# Designing a minibinder against ribonuclease VapC

Target, bacterial ribonuclease VapC: MRNIVADTGPLVALFYRRDRDHARVRAFLRDTPCVLATTWLVATETWHLLPAAARLQWMRWIVNGGVAVFELAPEDPRAMLALLERHRDRPMDLADASLLVLADRLGVHEILTLDRADFDTYRLPGGTPFVQVL

Starting minibinder: DEDDEDDEDEEDEEFFKKYAKRQAKEMVKQAKKLLKKAKKKGSASKREKFKFRMFYRMIKIFYNNGDDLNLSKAELKELKKLVKKLKKVLKKLD

A model of the two together, with the target as the first chain:
Amino acid sequence: MRNIVADTGPLVALFYRRDRDHARVRAFLRDTPCVLATTWLVATETWHLLPAAARLQWMRWIVNGGVAVFELAPEDPRAMLALLERHRDRPMDLADASLLVLADRLGVHEILTLDRADFDTYRLPGGTPFVQVL
Amino acid sequence: DEDDEDDEDEEDEEFFKKYAKRQAKEMVKQAKKLLKKAKKKGSASKREKFKFRMFYRMIKIFYNNGDDLNLSKAELKELKKLVKKLKKVLKKLD
């Protein structure tokens, strides 16, 4: 079965009914057996982008294990800096860098993102591109 | 309309609970596969060790939240056994 790293965009879309991608992301999760994983950087960004009414629902989903949320390991900031430097021509935000580190650590190449153009350019530390599942 | 909003919130909660229960079942399946593979090999890679830590944390969450997820007594017993097995394997892989 599939392990998928999740970006902020789809997570916001899932919990914000008015997001134009809400139905699309909801359908993907309904129809796709998988294990979702993300980082606390992405989870924090998701929290801030959600309307106040949806924030507790997002946290409840995390608490109930809807997504596996990982903190940074002590060595991660150095790996993230290397990725940020490698991608300086198309600037990567800090949450994106944390997802690349997580994906590499899990050996996962599938990503749930709405930011197709940027994730087409990113490469995992070993040079492997992501496979976008939306 | 307040009644419409309450119904939508209940539908959302049911969707997310149903998804979290499916996530639990999928993660149990993956954890059992990884344990079997590691036992056959007699070792685990750096990535496999990290996956074991993920499974341990998440299956422990599902066990602790079993009532909220409407897990059966049999499902909770299975989760408890798996948490113990994962903890033992993680201790050996240090």

Every structure and outcome here is a computed prediction rather than a laboratory measurement.

## The aromatic side chains of the binding helices

What does F15E/F50L do to the starting design?

Result: Predicted binding is much weaker. Originally, binder F15 in helix 1 rests against target R26, and binder F50 in helix 2 sits among target F70, L102, R105 and L106. The variant cannot be placed reliably on the target, so its contacts are unknown and neither substitution can be blamed alone. The starting sequence remains the working design.

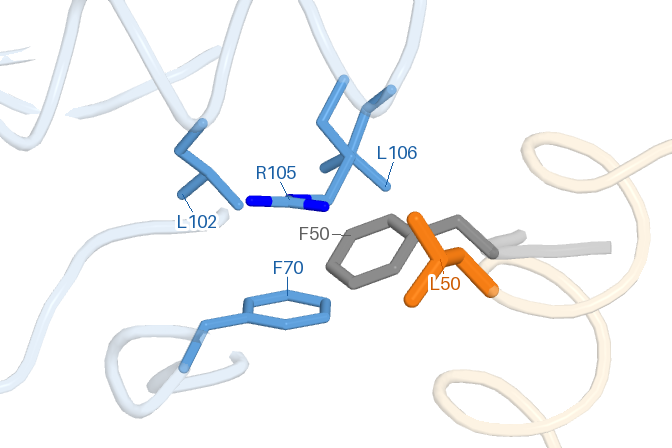
F50L is shown with target F70, L102, R105 and L106, with the old side chain in gray, the new one in orange and target residues in blue. Throughout, dashed lines are the polar contacts of just the one model drawn; the discussion ignores those that don't recur across predictions.

How does the design respond to F16L in helix 1?

Result: Predicted binding is about the same. Leucine covers target L14, F15, Q57 and W61, as phenylalanine does, and adds a backbone hydrogen bond to W61. This patch seems to accept either hydrophobic side chain, with or without a ring. The working design keeps F16.

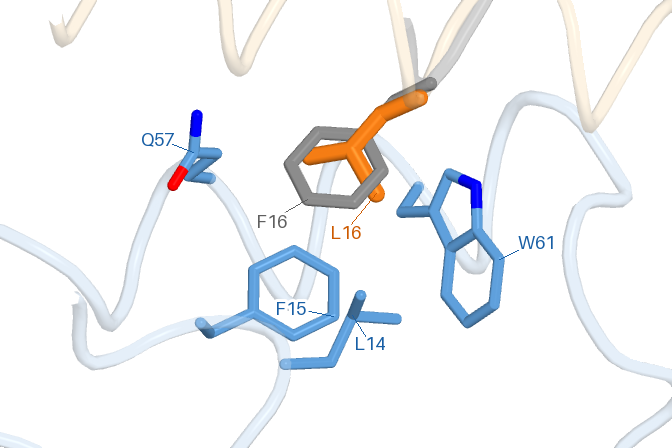
F16L is shown with target L14, F15, Q57 and W61.

What about Y19L, one helical turn along?

Result: Predicted binding is stronger, and Y19L enters the working design. Leucine keeps tyrosine's contacts with target L29 and W61 but no longer reaches G66. Elsewhere, binder F16 and R57 gain hydrogen bonds to target W61 and V69, respectively, and binder L69 meets target N64. The smaller side chain may let the binder settle more comfortably.

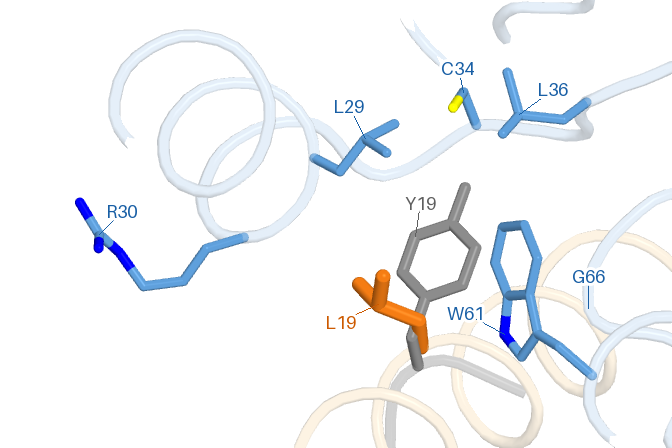
Y19L is shown with target L29, R30, C34, L36, W61 and G66.

What happens when both positions change, in F16N/L19I?

Result: The pair weakens predicted binding and is dropped. Isoleucine touches target L29 and W61 just as leucine does. Asparagine keeps target F15 and W61 but loses L14 and Q57. A small polar group probably suits this largely hydrophobic patch poorly, although isoleucine's different shape could also contribute.

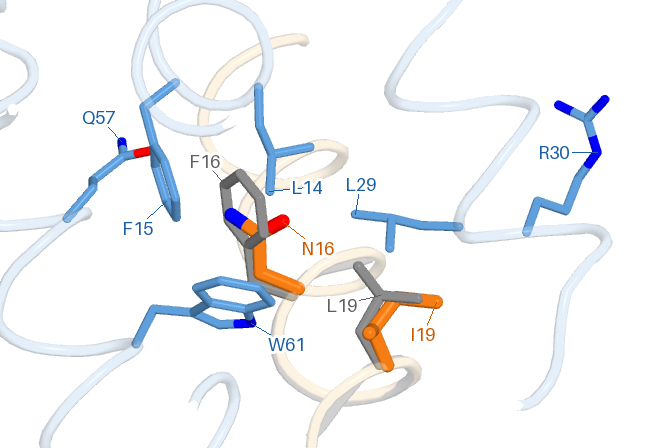
F16N and L19I are shown with target L14, F15, L29, Q57 and W61.

## The polar contacts along helix 1

How does E26Q, which removes a negative charge, fare?

Result: There is little change in predicted binding. The binder's glutamate lies against target C34 and V35, whereas glutamine lies against target M1. With no salt bridge at stake, this looks like an even exchange of contacts. The working design keeps E26.

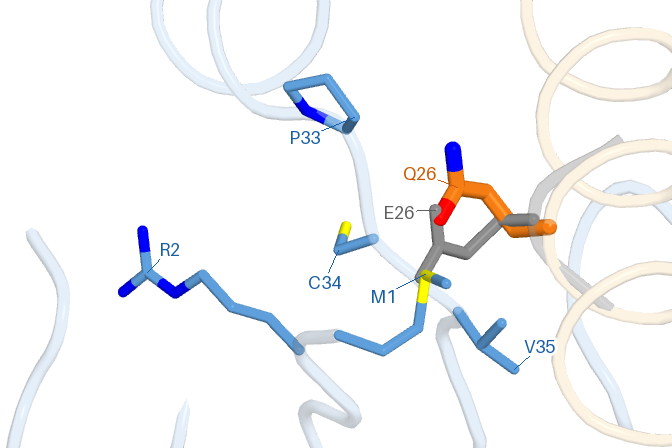
E26Q is shown with target M1, P33, C34 and V35.

What is the effect of A20E/E26N?

Result: Predicted binding stays roughly level, and neither substitution is kept. Binder E20 rests on target W61 and N64, which alanine only grazes. Binder N26 gives up target V35, touches M1 and hydrogen-bonds to the C34 backbone. Any gain may be offset elsewhere, since binder F16 loses its bond to target W61 and binder L69 leaves target N64.

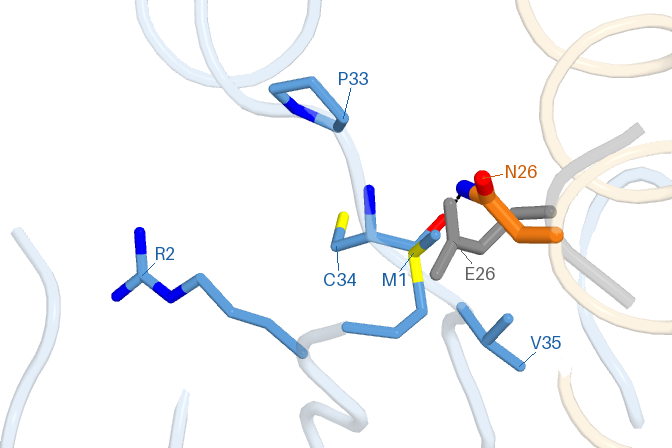
E26N is shown with target M1, P33, C34 and V35.

What if the combination is D12S/E26N?

Result: This variant has weaker predicted binding and is set aside. Binder D12 forms salt bridges with target R17 and R26, while serine scarcely reaches the target. Binder N26 behaves as in the previous variant, so losing hold of the arginines is the likelier cause, though D12S is not tested alone.

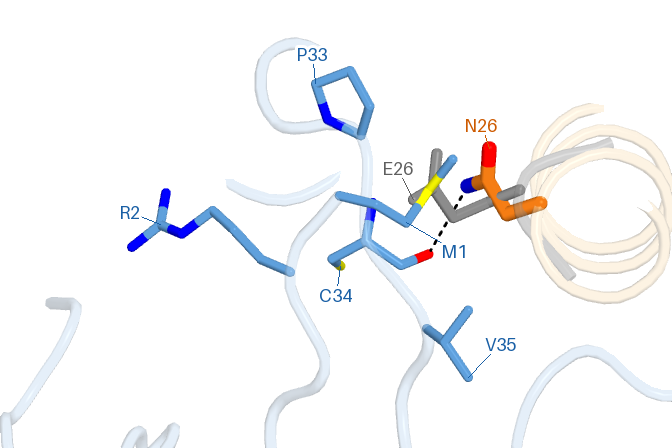
E26N is shown beside target M1, R2, P33, C34 and V35.

## Helix 2 and the neighboring face of helix 1

How does L19Y/R47Y, with a tyrosine in each helix, perform?

Result: Predicted binding is much weaker, so the working design stands. Binder Y19 still touches target L29 and W61, but undoes a favorable substitution. Binder R47 holds target D104 through a salt bridge and a hydrogen bond to its backbone; tyrosine instead lies along target R105, L106 and G107. Binder K51 also loses target L106. The reversal at position 19 probably explains part of the drop, and the changes around position 47 may add to it.

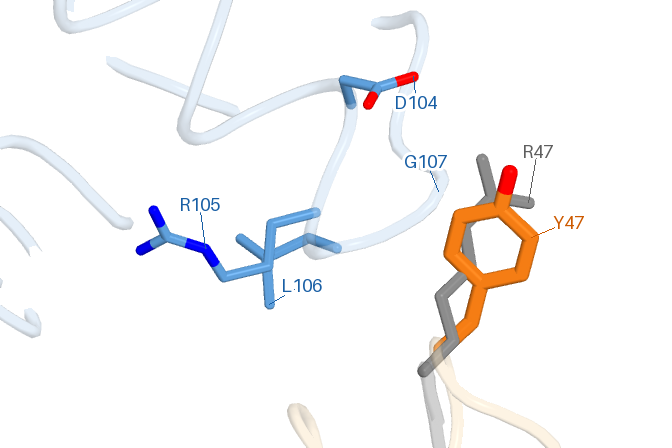
R47Y is shown with target D104, R105, L106 and G107.

What does D68A do, farther along helix 2?

Result: It leaves predicted binding essentially unchanged. Aspartate and alanine both only brush target N64, so there appears to be little to lose. Binder L69 also slips off that residue without evident cost. The working design keeps D68.

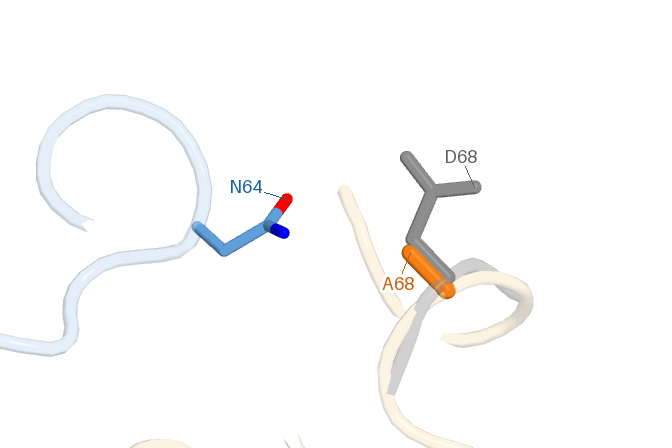
D68A is shown with target N64.

What follows from K29Q/F50L?

Result: Much weaker predicted binding follows, and the pair is discarded. Binder F50 spans target F70, L102, R105 and L106, but leucine retains only R105, and binder K51 and M54 both lose target L106. In helix 1, Q29 mostly withdraws from target M1. Both variants containing F50L fare very poorly, suggesting that this site needs the broad aromatic ring, although neither isolates the substitution.

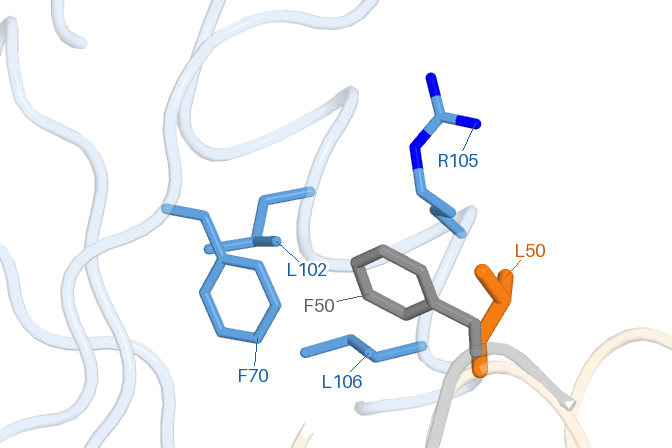
F50L is shown with target F70, L102, R105 and L106.

How does F62L behave on its own?

Result: Predicted binding is weaker, and F62 stays. The binder's ring lies against target G65, whereas leucine finds no lasting contact. Glycine has no side chain, so a long, flat ring may reach its backbone where leucine cannot.

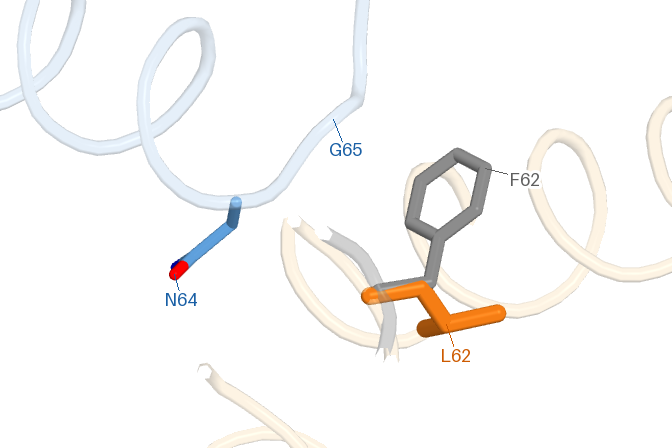
F62L is shown with target N64 and G65.

What about the combination M54S/F62L/D68Y?

Result: Predicted binding becomes much weaker, and nothing is carried forward. Binder L62 again lacks a stable contact, while Y68 now leans on target N64. Binder M54 touches target F70 and L106, but the short, polar serine reaches only F70. The drop exceeds that of F62L alone, plausibly through lost hydrophobic packing at position 54, though D68Y may share the blame.

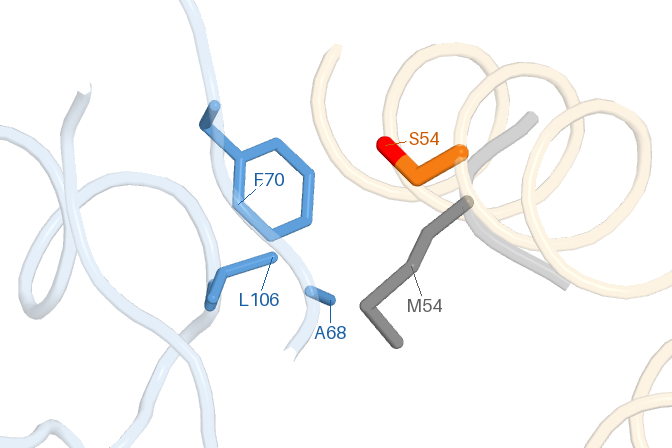
M54S is shown with target A68, F70 and L106.

How does K33A/N65S, which shortens a side chain in each helix, fare?

Result: Predicted binding is stronger, and both substitutions join the working design. Binder N65 hydrogen-bonds to the backbone of target V63; serine instead bonds to and rests against target N64, which binder I61 now touches too. Binder A33 gives up lysine's contact with target M1, and binder R47 loses its salt bridge to target D104. A closer fit around N64 may outweigh these losses, but neither substitution can take sole credit.

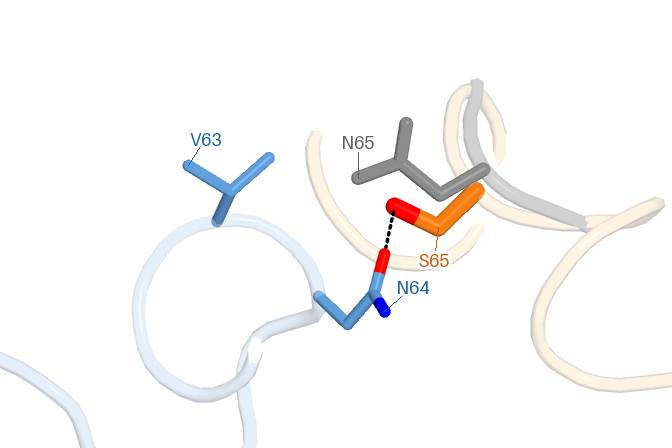
N65S is shown with target V63 and N64.

What is the effect of K51Q in helix 2?

Result: The substitution weakens predicted binding and is not kept. Lysine lies against target L106, which glutamine hardly reaches, and binder I61 loses target N64. Lysine's long hydrocarbon stem probably supplies the packing, a reminder that charged residues can make hydrophobic contacts.

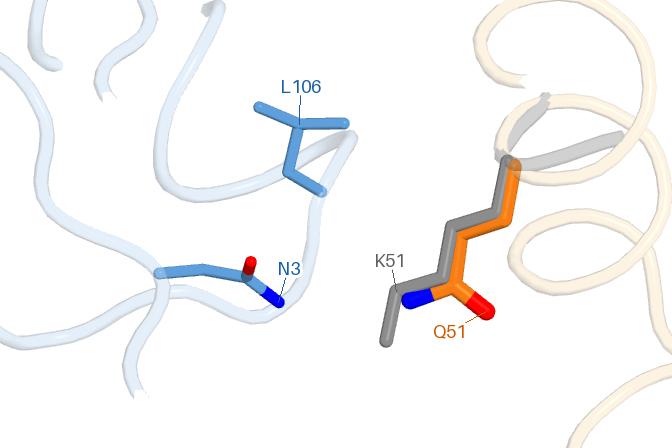
K51Q is shown with target N3 and L106.

What happens with the tyrosines of F16Y/Q30Y/R47Y?

Result: Together they give weaker predicted binding, leaving the working design as it is. Binder Y16 keeps its packing and adds a hydrogen bond to the backbone of target L14. However, binder Y30 loses glutamine's bond to target N3, and binder Y47 exchanges target D104, L106 and G107 for R105. Both variants containing R47Y fare poorly, which hints that arginine suits this site better without proving it.

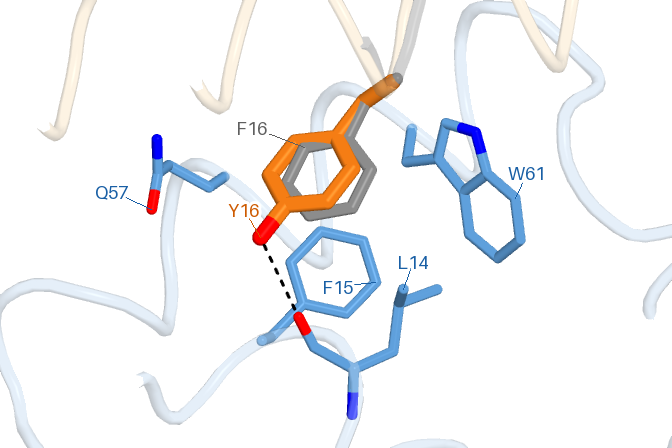
F16Y is shown with target L14, F15, Q57 and W61.

## The acidic stretch and middle of helix 1

How does D12N, which swaps an acid for an amide, perform?

Result: Predicted binding holds about steady. The binder's salt bridges to target R17 and R26 give way to hydrogen bonds with target R26 and Q57. Beside the earlier serine variant, this suggests that keeping polar contacts matters more here than the charge itself. The working design retains D12.

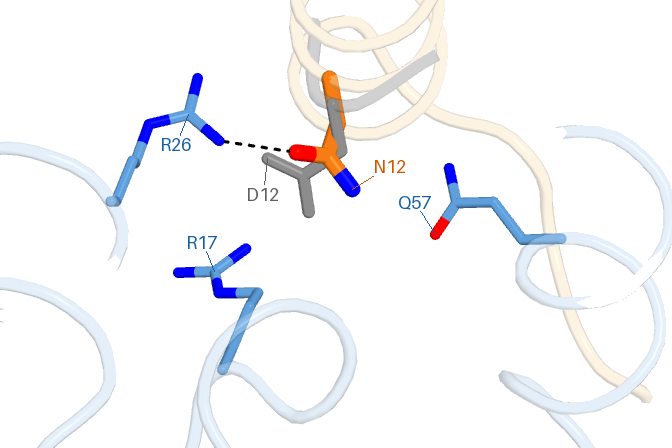
D12N is shown with target R17, R26 and Q57.

What does D7Y/E8N/D12E do to the same stretch?

Result: Predicted binding is weaker, and the variant is dropped. Binder Y7 and N8 only skim target R17, and binder E12 pairs with target R26 alone. The salt bridges from binder positions 8, 9 and 12 to target R17 disappear, as does that from binder E13 to target R60. This broad loss of charge pairing probably accounts for the decline.

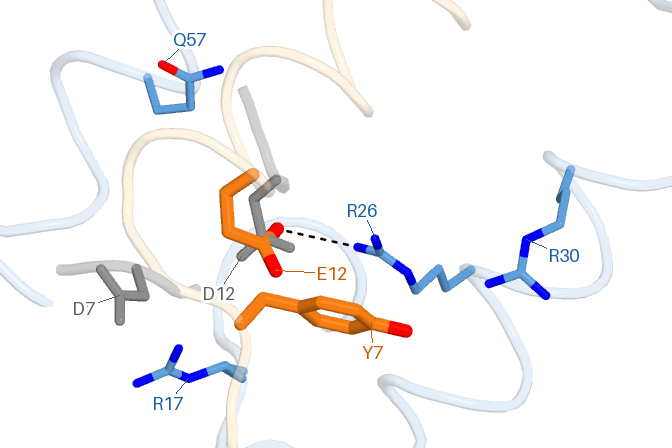
D12E and D7Y are shown with target R17, R26, R30 and Q57.

How does the design respond to D3E/R22Q/D68E?

Result: Predicted binding grows stronger, and the working design takes all three substitutions. Binder position 3 has no lasting contact before or after. Binder Q22 keeps arginine's bond to the target L29 backbone and its contact with P33, but drops the bonds to R30 and T32. In helix 2, the longer E68 settles against target N64. Binder F15, Q30 and A33 also gain contacts with target L14, R2 and M1, respectively. The contacts do not reveal which substitution is responsible.

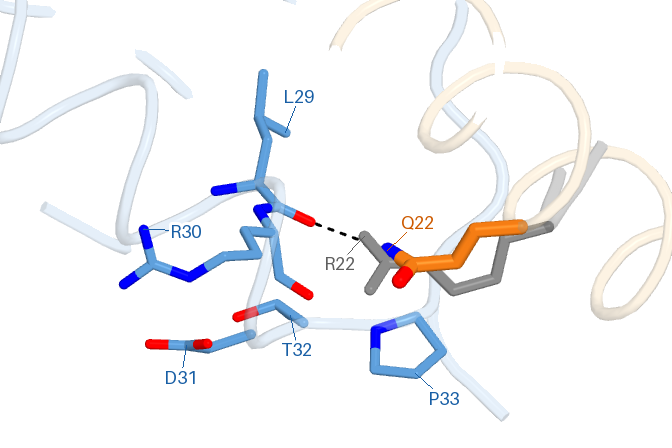
R22Q is shown with target L29, R30, T32 and P33.

What is the effect of D4E/A20S?

Result: Predicted binding is much the same, and neither substitution is kept. Binder position 4 makes no sustained contact in either form. Serine adds a hydrogen bond to target W61, which alanine only grazes, but binder F16 loses its backbone bond to that residue. The changes may simply cancel.

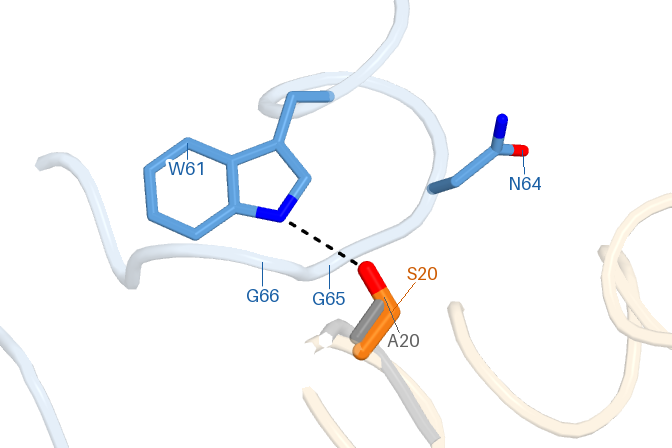
A20S is shown with target W61, N64, G65 and G66.

## The whole interface

The best design carries D3E/Y19L/R22Q/K33A/N65S/D68E. Its predicted binding is much stronger than that of the starting design, and its interface is modelled with confidence.

Final sequence: DEEDEDDEDEEDEEFFKKLAKQQAKEMVKQAKALLKKAKKKGSASKREKFKFRMFYRMIKIFYNSGDELNLSKAELKELKKLVKKLKKVLKKLD

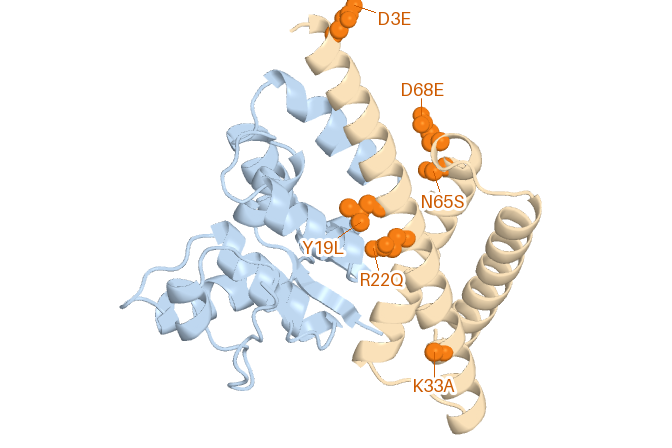
The final complex is shown with the target in pale blue, the binder in pale orange and side chains that differ from the start as orange spheres.

On binder helix 1, the predictions favor hydrophobic side chains around target W61: phenylalanine or leucine at position 16, and leucine over tyrosine at 19. They also favor acidic residues at 8, 9 and 12 facing target R17 and R26, although 12 accepts asparagine. Glutamines at binder positions 22, 23 and 30 supply hydrogen bonds in the best design, while 20 and 26 tolerate several side chains.

On binder helix 2, the predictions favor an aromatic F50 and the long side chains of K51 and M54 over the patch around target F70 and L106, with binder R47 reaching target D104. Farther along, they favor binder F62 against target G65. Binder S65 and E68 appear to suit target N64, though each arrives with other substitutions.

The clearest substitutions to avoid are F62L and K51Q, each of which weakens predicted binding alone. Combined variants also argue against leucine at binder position 50, tyrosine at 47, small polar residues at 16 or 54, and stripping away the acidic partners of target R17.